Target, the molybdopterin synthase sulfur carrier subunit from Actinomycetes: MSVTLRYFAAAAEAAGRPEERLDLPADTTLASLREQLAGRDLEMARIVPICSFLVNSVSTPADSLTPLTDGDAVDVLPPFAGG

Starting binder, a nanobody (VHH) of 116 residues: QVQLQESGGGLVQAGGSLRLSCAASGNTDLITYTGWYRQAPGKEREFVAGIYGGAINYADSVKGRFTISRDNAKNTVYLQMNSLKPEDTAVYYCAALLRGDPDDYWGQGTQVTVSS

In silico complex, binder last:
Amino acid sequence: MSVTLRYFAAAAEAAGRPEERLDLPADTTLASLREQLAGRDLEMARIVPICSFLVNSVSTPADSLTPLTDGDAVDVLPPFAGG
Amino acid sequence: QVQLQESGGGLVQAGGSLRLSCAASGNTDLITYTGWYRQAPGKEREFVAGIYGGAINYADSVKGRFTISRDNAKNTVYLQMNSLKPEDTAVYYCAALLRGDPDDYWGQGTQVTVSS
Repeated sequence: MSVTLRYFAAAAEAAGRPEERLDLPADTTLASLREQLAGRDLEMARIVPICSFLVNSVSTPADSLTPLTDGDAVDVLPPFAGG
Repeated sequence: QVQLQESGGGLVQAGGSLRLSCAASGNTDLITYTGWYRQAPGKEREFVAGIYGGAINYADSVKGRFTISRDNAKNTVYLQMNSLKPEDTAVYYCAALLRGDPDDYWGQGTQVTVSS
């Protein structure tokens, strides 16, 4: 399946882009996607675990085991940093 | 805090294999991420392989040839490098992140040289 990731603020800097499309196994969940993103490199491993996630604009627990669906949009939002 | 020590580098002919080790000591229970990076002379450091929880990632240039693994009993992460190419010649570093710690932790690096 194909999903679109949209990265905001520090998450976009860590990912090196503001968005990307990923082809994922059909049973990928937000939880497994989050671990996969965190494992990419040091900067992603630092930021992803503290981010909030929206799936199709709906706030979704980072440990959700509900499978993602083809065409889903996943927003990756770092916490408020002040300033 | 943790200390990381790489080992297993050396000189090998193209097509050969090496196994790198990254031994961790200190507050190793806090490690959330361990990764292998490499830097060739005159180039930027690049990601090779990483492990976070149950997830493993590889750079496209090493997929199918390199395997990362972890032995929690020994606090050691390995990089098995097969089918080595001259382009794999670099200093290989391991890096770790700890839960609740903003600092990166790096080993000193181990040289891998692949002759054609």

The site was a mostly helical stretch of the target comprising Glu35, Gln36, Ala38, Gly39, Arg40, Leu42, Ala45, Arg46 and Pro49, together with the loop residue Asp41. The binder met it with all three CDRs and with framework residues Tyr37, Phe47 and Trp106. Numbering runs sequentially along each chain and follows no antibody scheme. All structures and effects were computed, and none was confirmed by experiment. Each mutant was made from, and compared with, the best design so far, called the incumbent.

The first edit, Ala55Gly, removed a CDR2 methyl group that had rested against target Glu35. The mutant was predicted to bind far more strongly than the starting design and became the incumbent. Gly55 only grazed target Glu35, Gln36 and Gly39, but its neighbours gained hydrogen bonds to Gln36, from the backbone of Ile56 and from Asn57. Glycine's small size and backbone freedom probably let the loop settle against the helix.

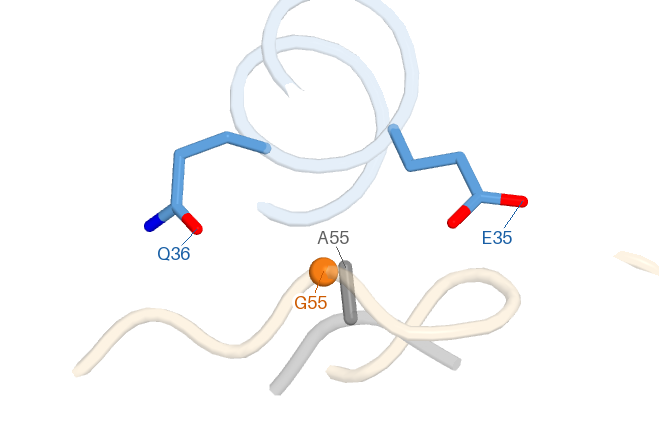
Ala55Gly beside target Glu35 and Gln36, with the old side chain in gray, the new residue in orange and target residues in blue. These views use one predicted model apiece and draw its polar contacts as dashes; the text counts only contacts that most of the models share.

Gly50Asn and Leu97Tyr were introduced together. Gly50, in CDR2, had lain just within reach of target Gly39, while Leu97, in CDR3, had packed against target Leu42, Ala45 and Arg46. Grafting the pair onto the incumbent greatly loosened its modelled grip. No reliable bound arrangement emerged. Both edits added bulk and either could have crowded the interface, but their effects could not be separated.

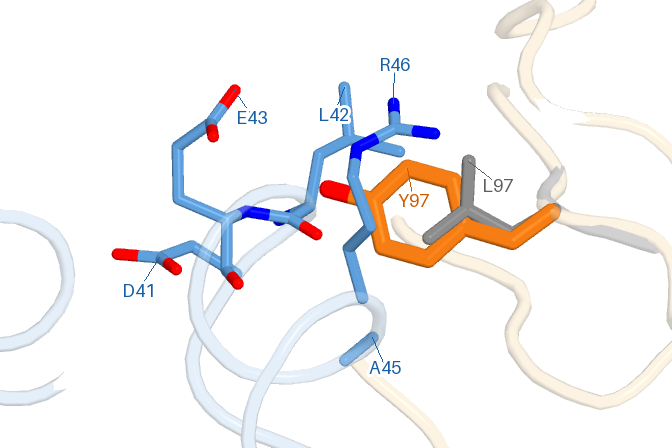
Leu97Tyr overlaid on the incumbent's pose, with target Asp41, Leu42, Glu43, Ala45 and Arg46.

Tyr33Lys replaced the CDR1 ring that had lain across target Gly39, Asp41, Leu42 and Ala45. The edit seemed to diminish predicted affinity sharply, and the binder could not be placed with confidence. Although lysine might have paired with Asp41, a flexible charged chain was probably a poor cover for this largely nonpolar patch.

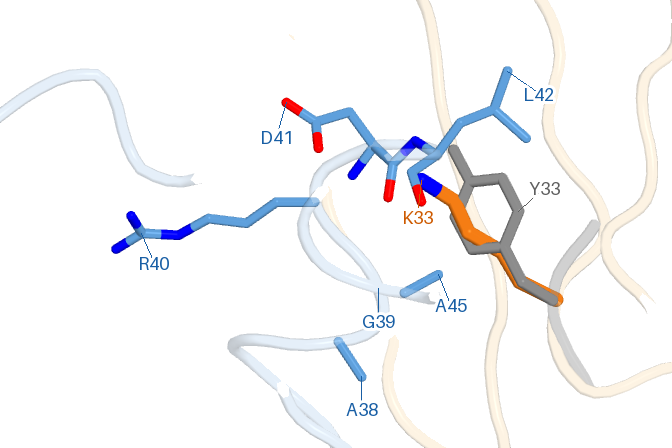
Tyr33Lys superposed on the incumbent's pose, near target Gly39, Asp41, Leu42 and Ala45.

Leu97Trp enlarged the binder side chain seated against target Leu42, Ala45 and Arg46. This mutant was expected to bind much more weakly than the incumbent, and its placement was uncertain. Tryptophan is hydrophobic like leucine, so the likely difficulty was fitting a broad, rigid indole where a compact branched chain had been.

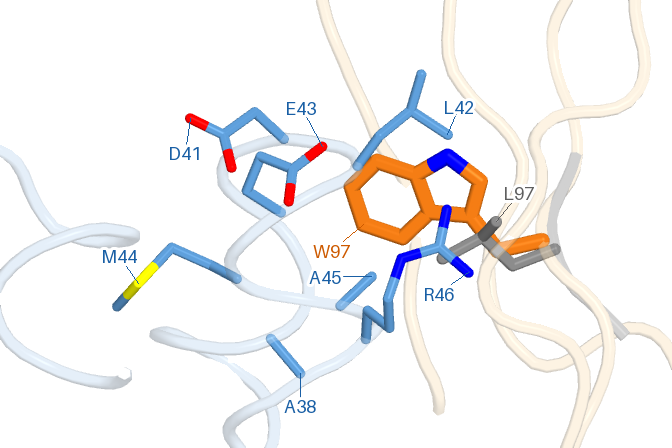
Leu97Trp overlaid on the incumbent's pose, with target residues including Leu42, Ala45 and Arg46.

Tyr33Glu put an acid in place of the binder's ring over target Gly39, Asp41, Leu42 and Ala45. The edit greatly weakened the computed hold on the target and left no credible complex. Repulsion from Asp41 may have contributed, but since lysine had fared as poorly, the simpler inference was that either charge was a bad exchange for an aromatic surface.

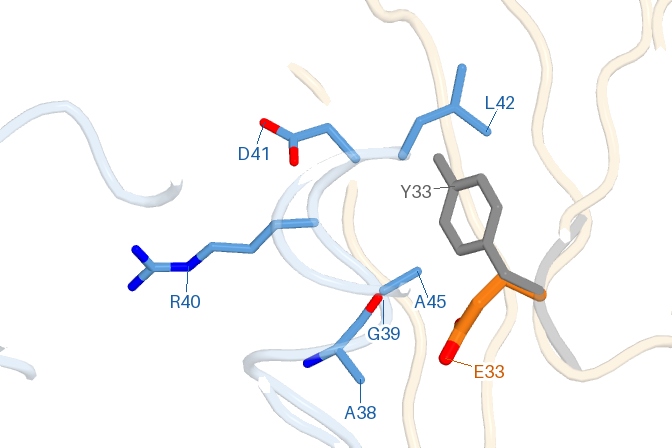
Tyr33Glu superposed on the incumbent's pose, near target Gly39, Asp41, Leu42 and Ala45.

Tyr52Phe and Gly54Ser were combined in CDR2. Tyr52 had packed against target Glu35, Ala38 and Pro49, and the backbone of Gly54 had hydrogen-bonded to Glu35. The pair appeared to enhance predicted affinity, and both edits were carried forward. Phe52 kept the same packing partners, while Ser54 retained the backbone bond and added a side-chain bond to Glu35. A less polar ring plausibly suited alanine and proline, and a hydroxyl suited the carboxylate, but neither edit was tested alone.

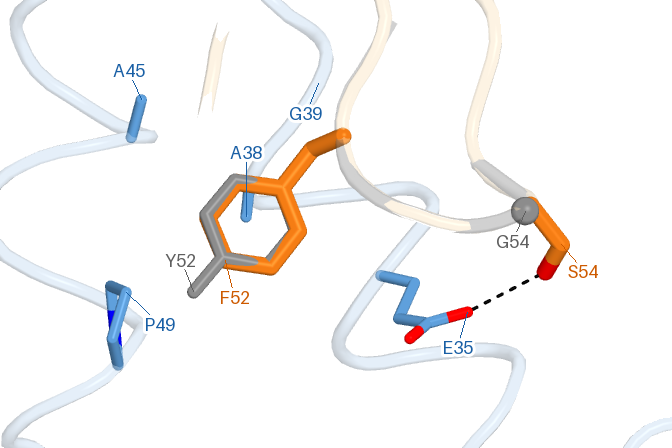
Tyr52Phe and Gly54Ser with target Glu35, Ala38, Gly39, Ala45 and Pro49.

Tyr33Phe removed only the hydroxyl from the binder's ring on target Gly39, Asp41, Leu42 and Ala45. The mutant was predicted to bind more strongly and became the incumbent. Phe33 touched the same residues, so the contacts did not explain the gain. The hydroxyl, which had made no hydrogen bond to the target, may have been costly to bury.

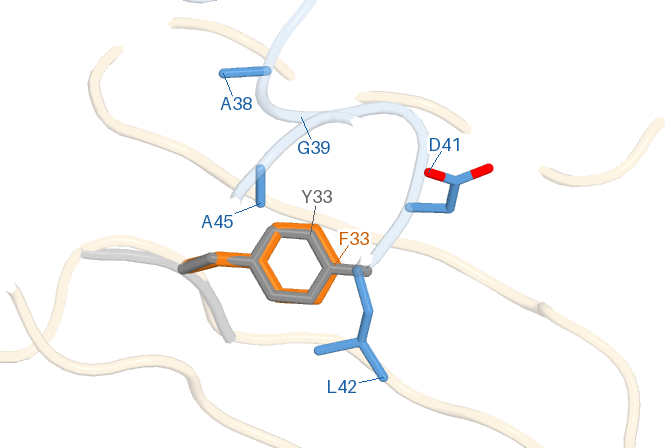
Tyr33Phe against target Ala38, Gly39, Asp41, Leu42 and Ala45.

Gly55Thr added a branched polar side chain where the binder had only brushed target Glu35, Gln36 and Gly39. Grafted onto the incumbent, it loosened the modelled grip considerably. Thr55 packed on Glu35 and hydrogen-bonded to it, but the bonds from Ile56 and Asn57 to Gln36 were lost, as was the contact of Phe33 with Gly39. Binder Asp104 came to lie on target Leu42 and near the like-charged Glu43. The side chain apparently won local contacts by displacing the wider interface.

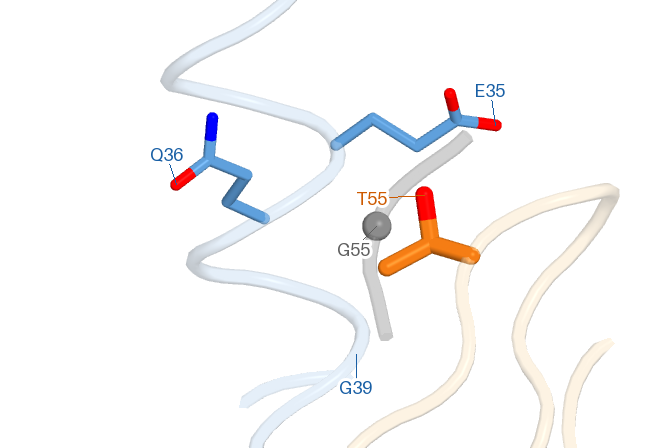
Gly55Thr beside target Glu35, Gln36 and Gly39.

Phe33Tyr and Phe52Tyr restored the hydroxyls to both binder rings. Phe33 had covered target Gly39, Asp41, Leu42 and Ala45, and Phe52, in this incumbent, had touched Glu35, Ala38, Ala45 and Pro49. The pair seemed to reduce predicted affinity. Tyr33 kept its partners, whereas Tyr52 no longer reached Ala45. The result agreed with the earlier preference for phenylalanine at position 33 and left the share of position 52 unresolved.

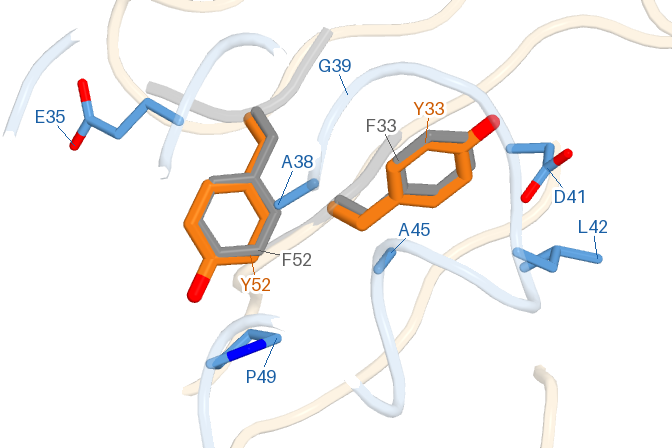
Phe33Tyr and Phe52Tyr with target residues including Glu35, Gly39, Leu42, Ala45 and Pro49.

Gly53Ser was paired with Ile56Lys in CDR2. Gly53 had made marginal contact with target Glu35, and the backbone of Ile56 had bonded to Gln36. Far weaker binding was expected of this mutant, for which no dependable pose was found. Loss of glycine's flexibility or of isoleucine's branched shape could have disturbed the loop, and neither edit could be singled out.

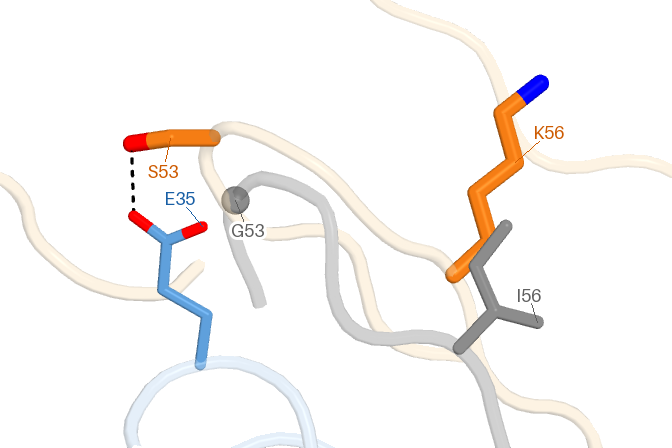
Ile56Lys and Gly53Ser near target Glu35.

Ser54Phe replaced the binder residue that had bonded to target Glu35 through both backbone and side chain. The edit loosened the incumbent's computed grip. Phe54 preserved only the backbone bond. The missing hydroxyl could have mattered, as could the placement of a large nonpolar ring beside a carboxylate.

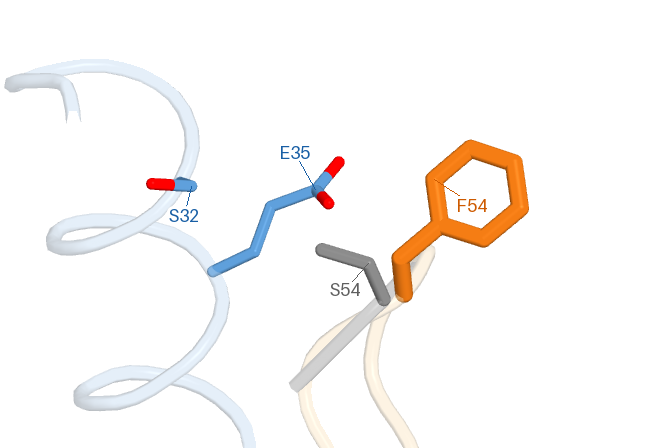
Ser54Phe beside target Ser32 and Glu35.

Gly55Val placed a branched hydrocarbon at the binder's point of light contact with target Glu35, Gln36 and Gly39. Predicted affinity fell steeply. Val55 packed on Glu35, but Ser54 lost its backbone bond to that residue, Phe52 shifted from Glu35 to Gly39, and Phe33 left Gly39. Binder Asp104 again met Leu42 and approached Glu43. As threonine and valine were both unfavorable, the cause was more likely bulk or backbone restriction than polarity.

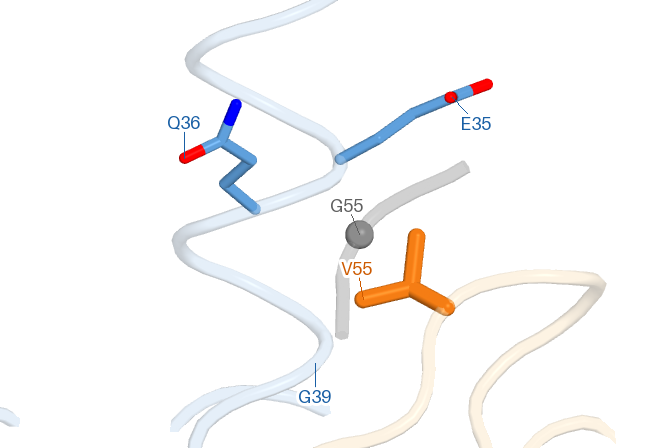
Gly55Val beside target Glu35, Gln36 and Gly39.

Gly50Lys introduced a long cationic chain where the binder had scarcely touched target Gly39. The mutant was predicted to bind far more weakly than the incumbent and had no well-defined placement. Two glycines facing each other permit a very close approach, and there was probably no room for lysine.

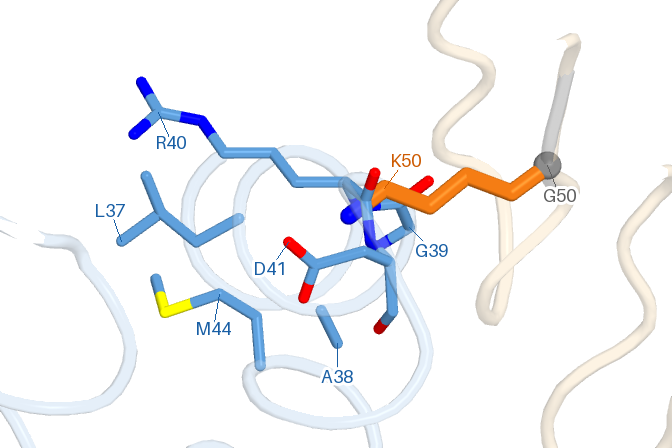
Gly50Lys overlaid on the incumbent's pose, with target residues including Ala38, Gly39, Arg40 and Asp41.

Gly53Glu and Leu97Ala altered, respectively, the binder glycine at the edge of target Glu35 and the leucine against Leu42, Ala45 and Arg46. Together they greatly weakened the modelled grip, and no trustworthy complex was obtained. The new acid might have repelled Glu35, and alanine might have left a hydrophobic gap; either could have sufficed.

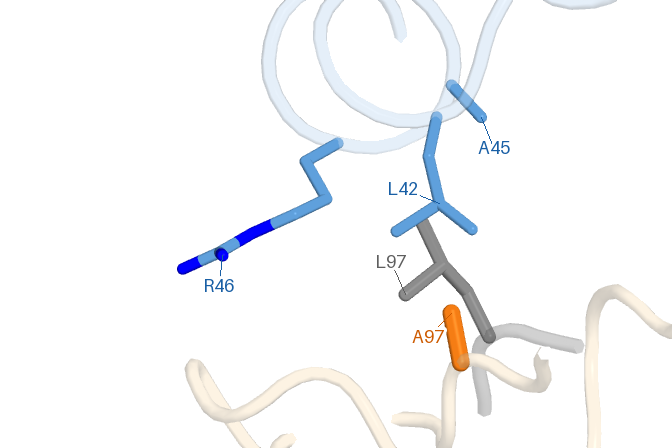
Leu97Ala with target Leu42, Ala45 and Arg46.

Phe33Tyr and Gly55Ala returned two binder positions to their starting residues. Phe33 had packed on target Gly39, Asp41, Leu42 and Ala45, and Gly55 had skimmed Glu35, Gln36 and Gly39. The combination appeared to diminish predicted affinity substantially. Tyr33 kept the ring's contacts and Ala55 pressed on Glu35, while the bonds from Ile56 and Asn57 to Gln36 disappeared. Binder Tyr37 stopped packing on Leu42, and Asp104 began to. The lost bonds mirrored the first mutant, suggesting that even a methyl group at position 55 held the loop away, although the restored hydroxyl probably contributed too.

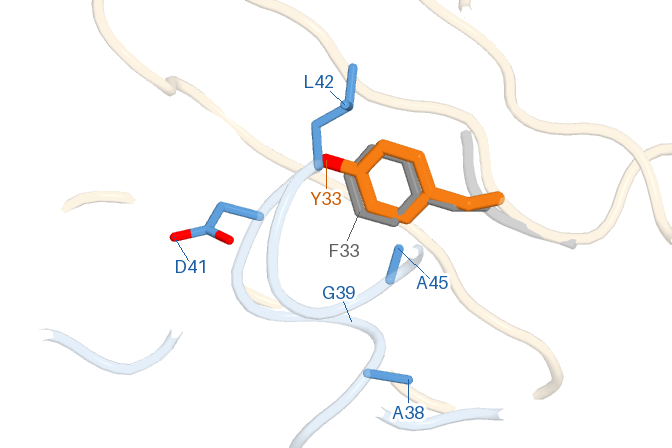
Phe33Tyr against target Ala38, Gly39, Asp41, Leu42 and Ala45.

Asp104Glu lengthened the CDR3 acid that had formed a salt bridge with target Arg46. The mutant was expected to bind on par with the incumbent and was not adopted. Glu104 kept the salt bridge, presumably because the flexible arginine could accommodate either length.

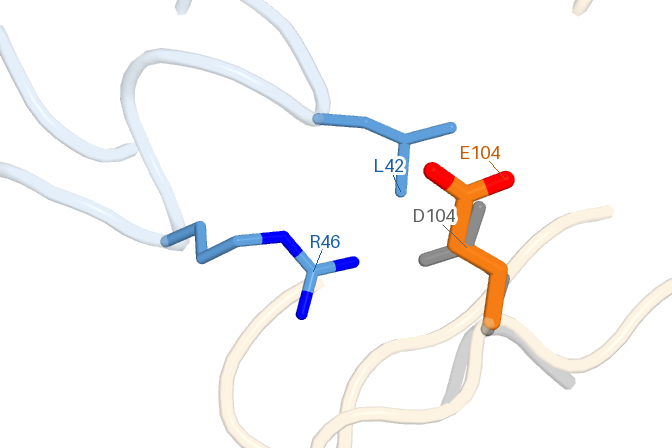
Asp104Glu with target Leu42 and Arg46.

Gly53Arg was combined with Leu97Phe. Binder Gly53 had grazed target Glu35, and Leu97 had nestled against Leu42, Ala45 and Arg46. Grafting both onto the incumbent severely loosened its predicted grip, and the binder's position became uncertain. Any attraction between arginine and Glu35 evidently did not compensate. Crowding at either position was plausible, but because position 53 was never changed alone, its own tolerance remained unknown.

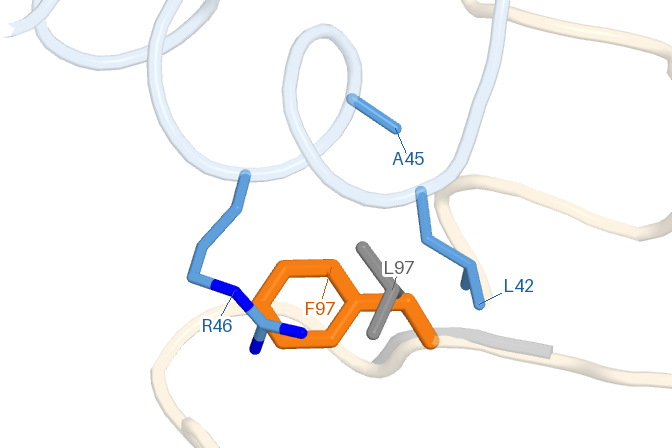
Leu97Phe superposed on the incumbent's pose, with target Leu42, Ala45 and Arg46.

Ser54Lys exchanged the binder hydroxyl bonded to target Glu35 for a long basic chain. The edit seemed to leave predicted affinity intact, and serine was retained. Lys54 kept the backbone bond but formed no salt bridge. The serine side-chain bond was therefore probably dispensable when another polar residue took its place, and the penalty for phenylalanine may have owed more to its nonpolar ring.

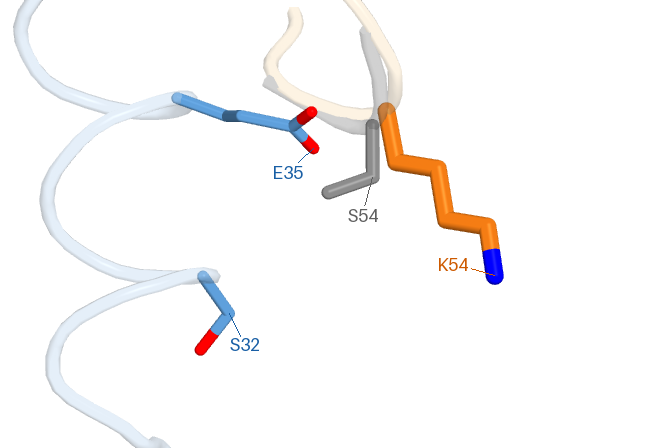
Ser54Lys beside target Ser32 and Glu35.

Ile56His changed a binder residue whose contact with the target had been a backbone bond to Gln36. The mutant was predicted to bind more weakly than the incumbent. His56 kept that bond, but neighbouring Asn57 lost its hydrogen bonds to Gln36 and to the Gly39 backbone, bonding instead to the backbone of Arg40. Isoleucine thus seemed to act indirectly, by helping to position Asn57.

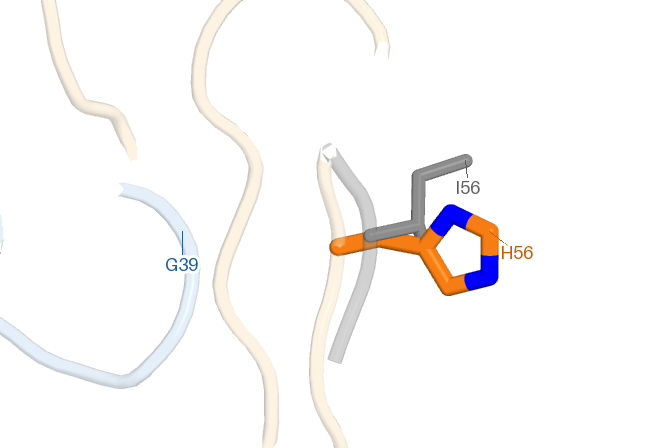
Ile56His near target Gly39.

The best design overall carried Tyr33Phe, Tyr52Phe, Gly54Ser and Ala55Gly. It was predicted to bind far more strongly than the starting nanobody, with a confidently modelled interface.

Final sequence: QVQLQESGGGLVQAGGSLRLSCAASGNTDLITFTGWYRQAPGKEREFVAGIFGSGINYADSVKGRFTISRDNAKNTVYLQMNSLKPEDTAVYYCAALLRGDPDDYWGQGTQVTVSS

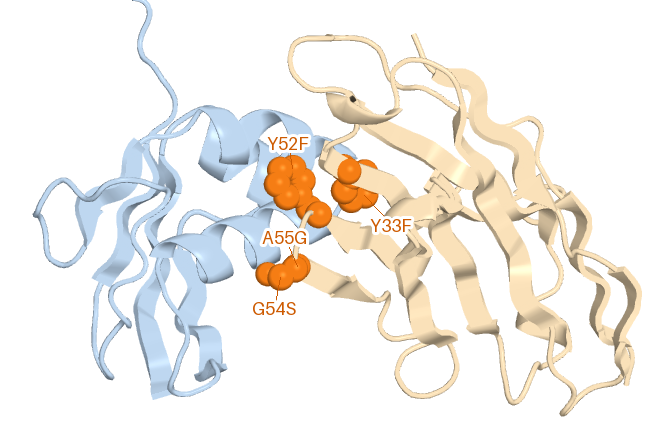
The final complex, with the target in pale blue, the binder in pale orange and side chains that differ from the start as orange spheres.

Taken together, the predictions favored a binder that covered the target's nonpolar surface with uncharged side chains and kept CDR2 close to the helix. Phenylalanine was preferred at binder position 33, over target Gly39, Leu42 and Ala45, and it suited position 52, against Ala38 and Pro49, although that edit was never isolated. Leu97 met target Leu42, Ala45 and Arg46, and no replacement tried, alone or paired, matched it. Framework Tyr37, Phe47 and Trp106 supplied further contacts around target Arg40 to Leu42 but were not varied.

On the polar side, the predictions favored glycine at binder position 55, with Ile56 and Asn57 placed to bond to target Gln36, serine or lysine at 54 beside Glu35, and either acid at 104 opposite Arg46. They argued against a charge at 33, tryptophan at 97, lysine at 50, phenylalanine at 54, histidine at 56 and every side chain tried at 55. Glycine remained the cautious choice at 53. In these models, a new contact was not worth having if it displaced those already made by its neighbours.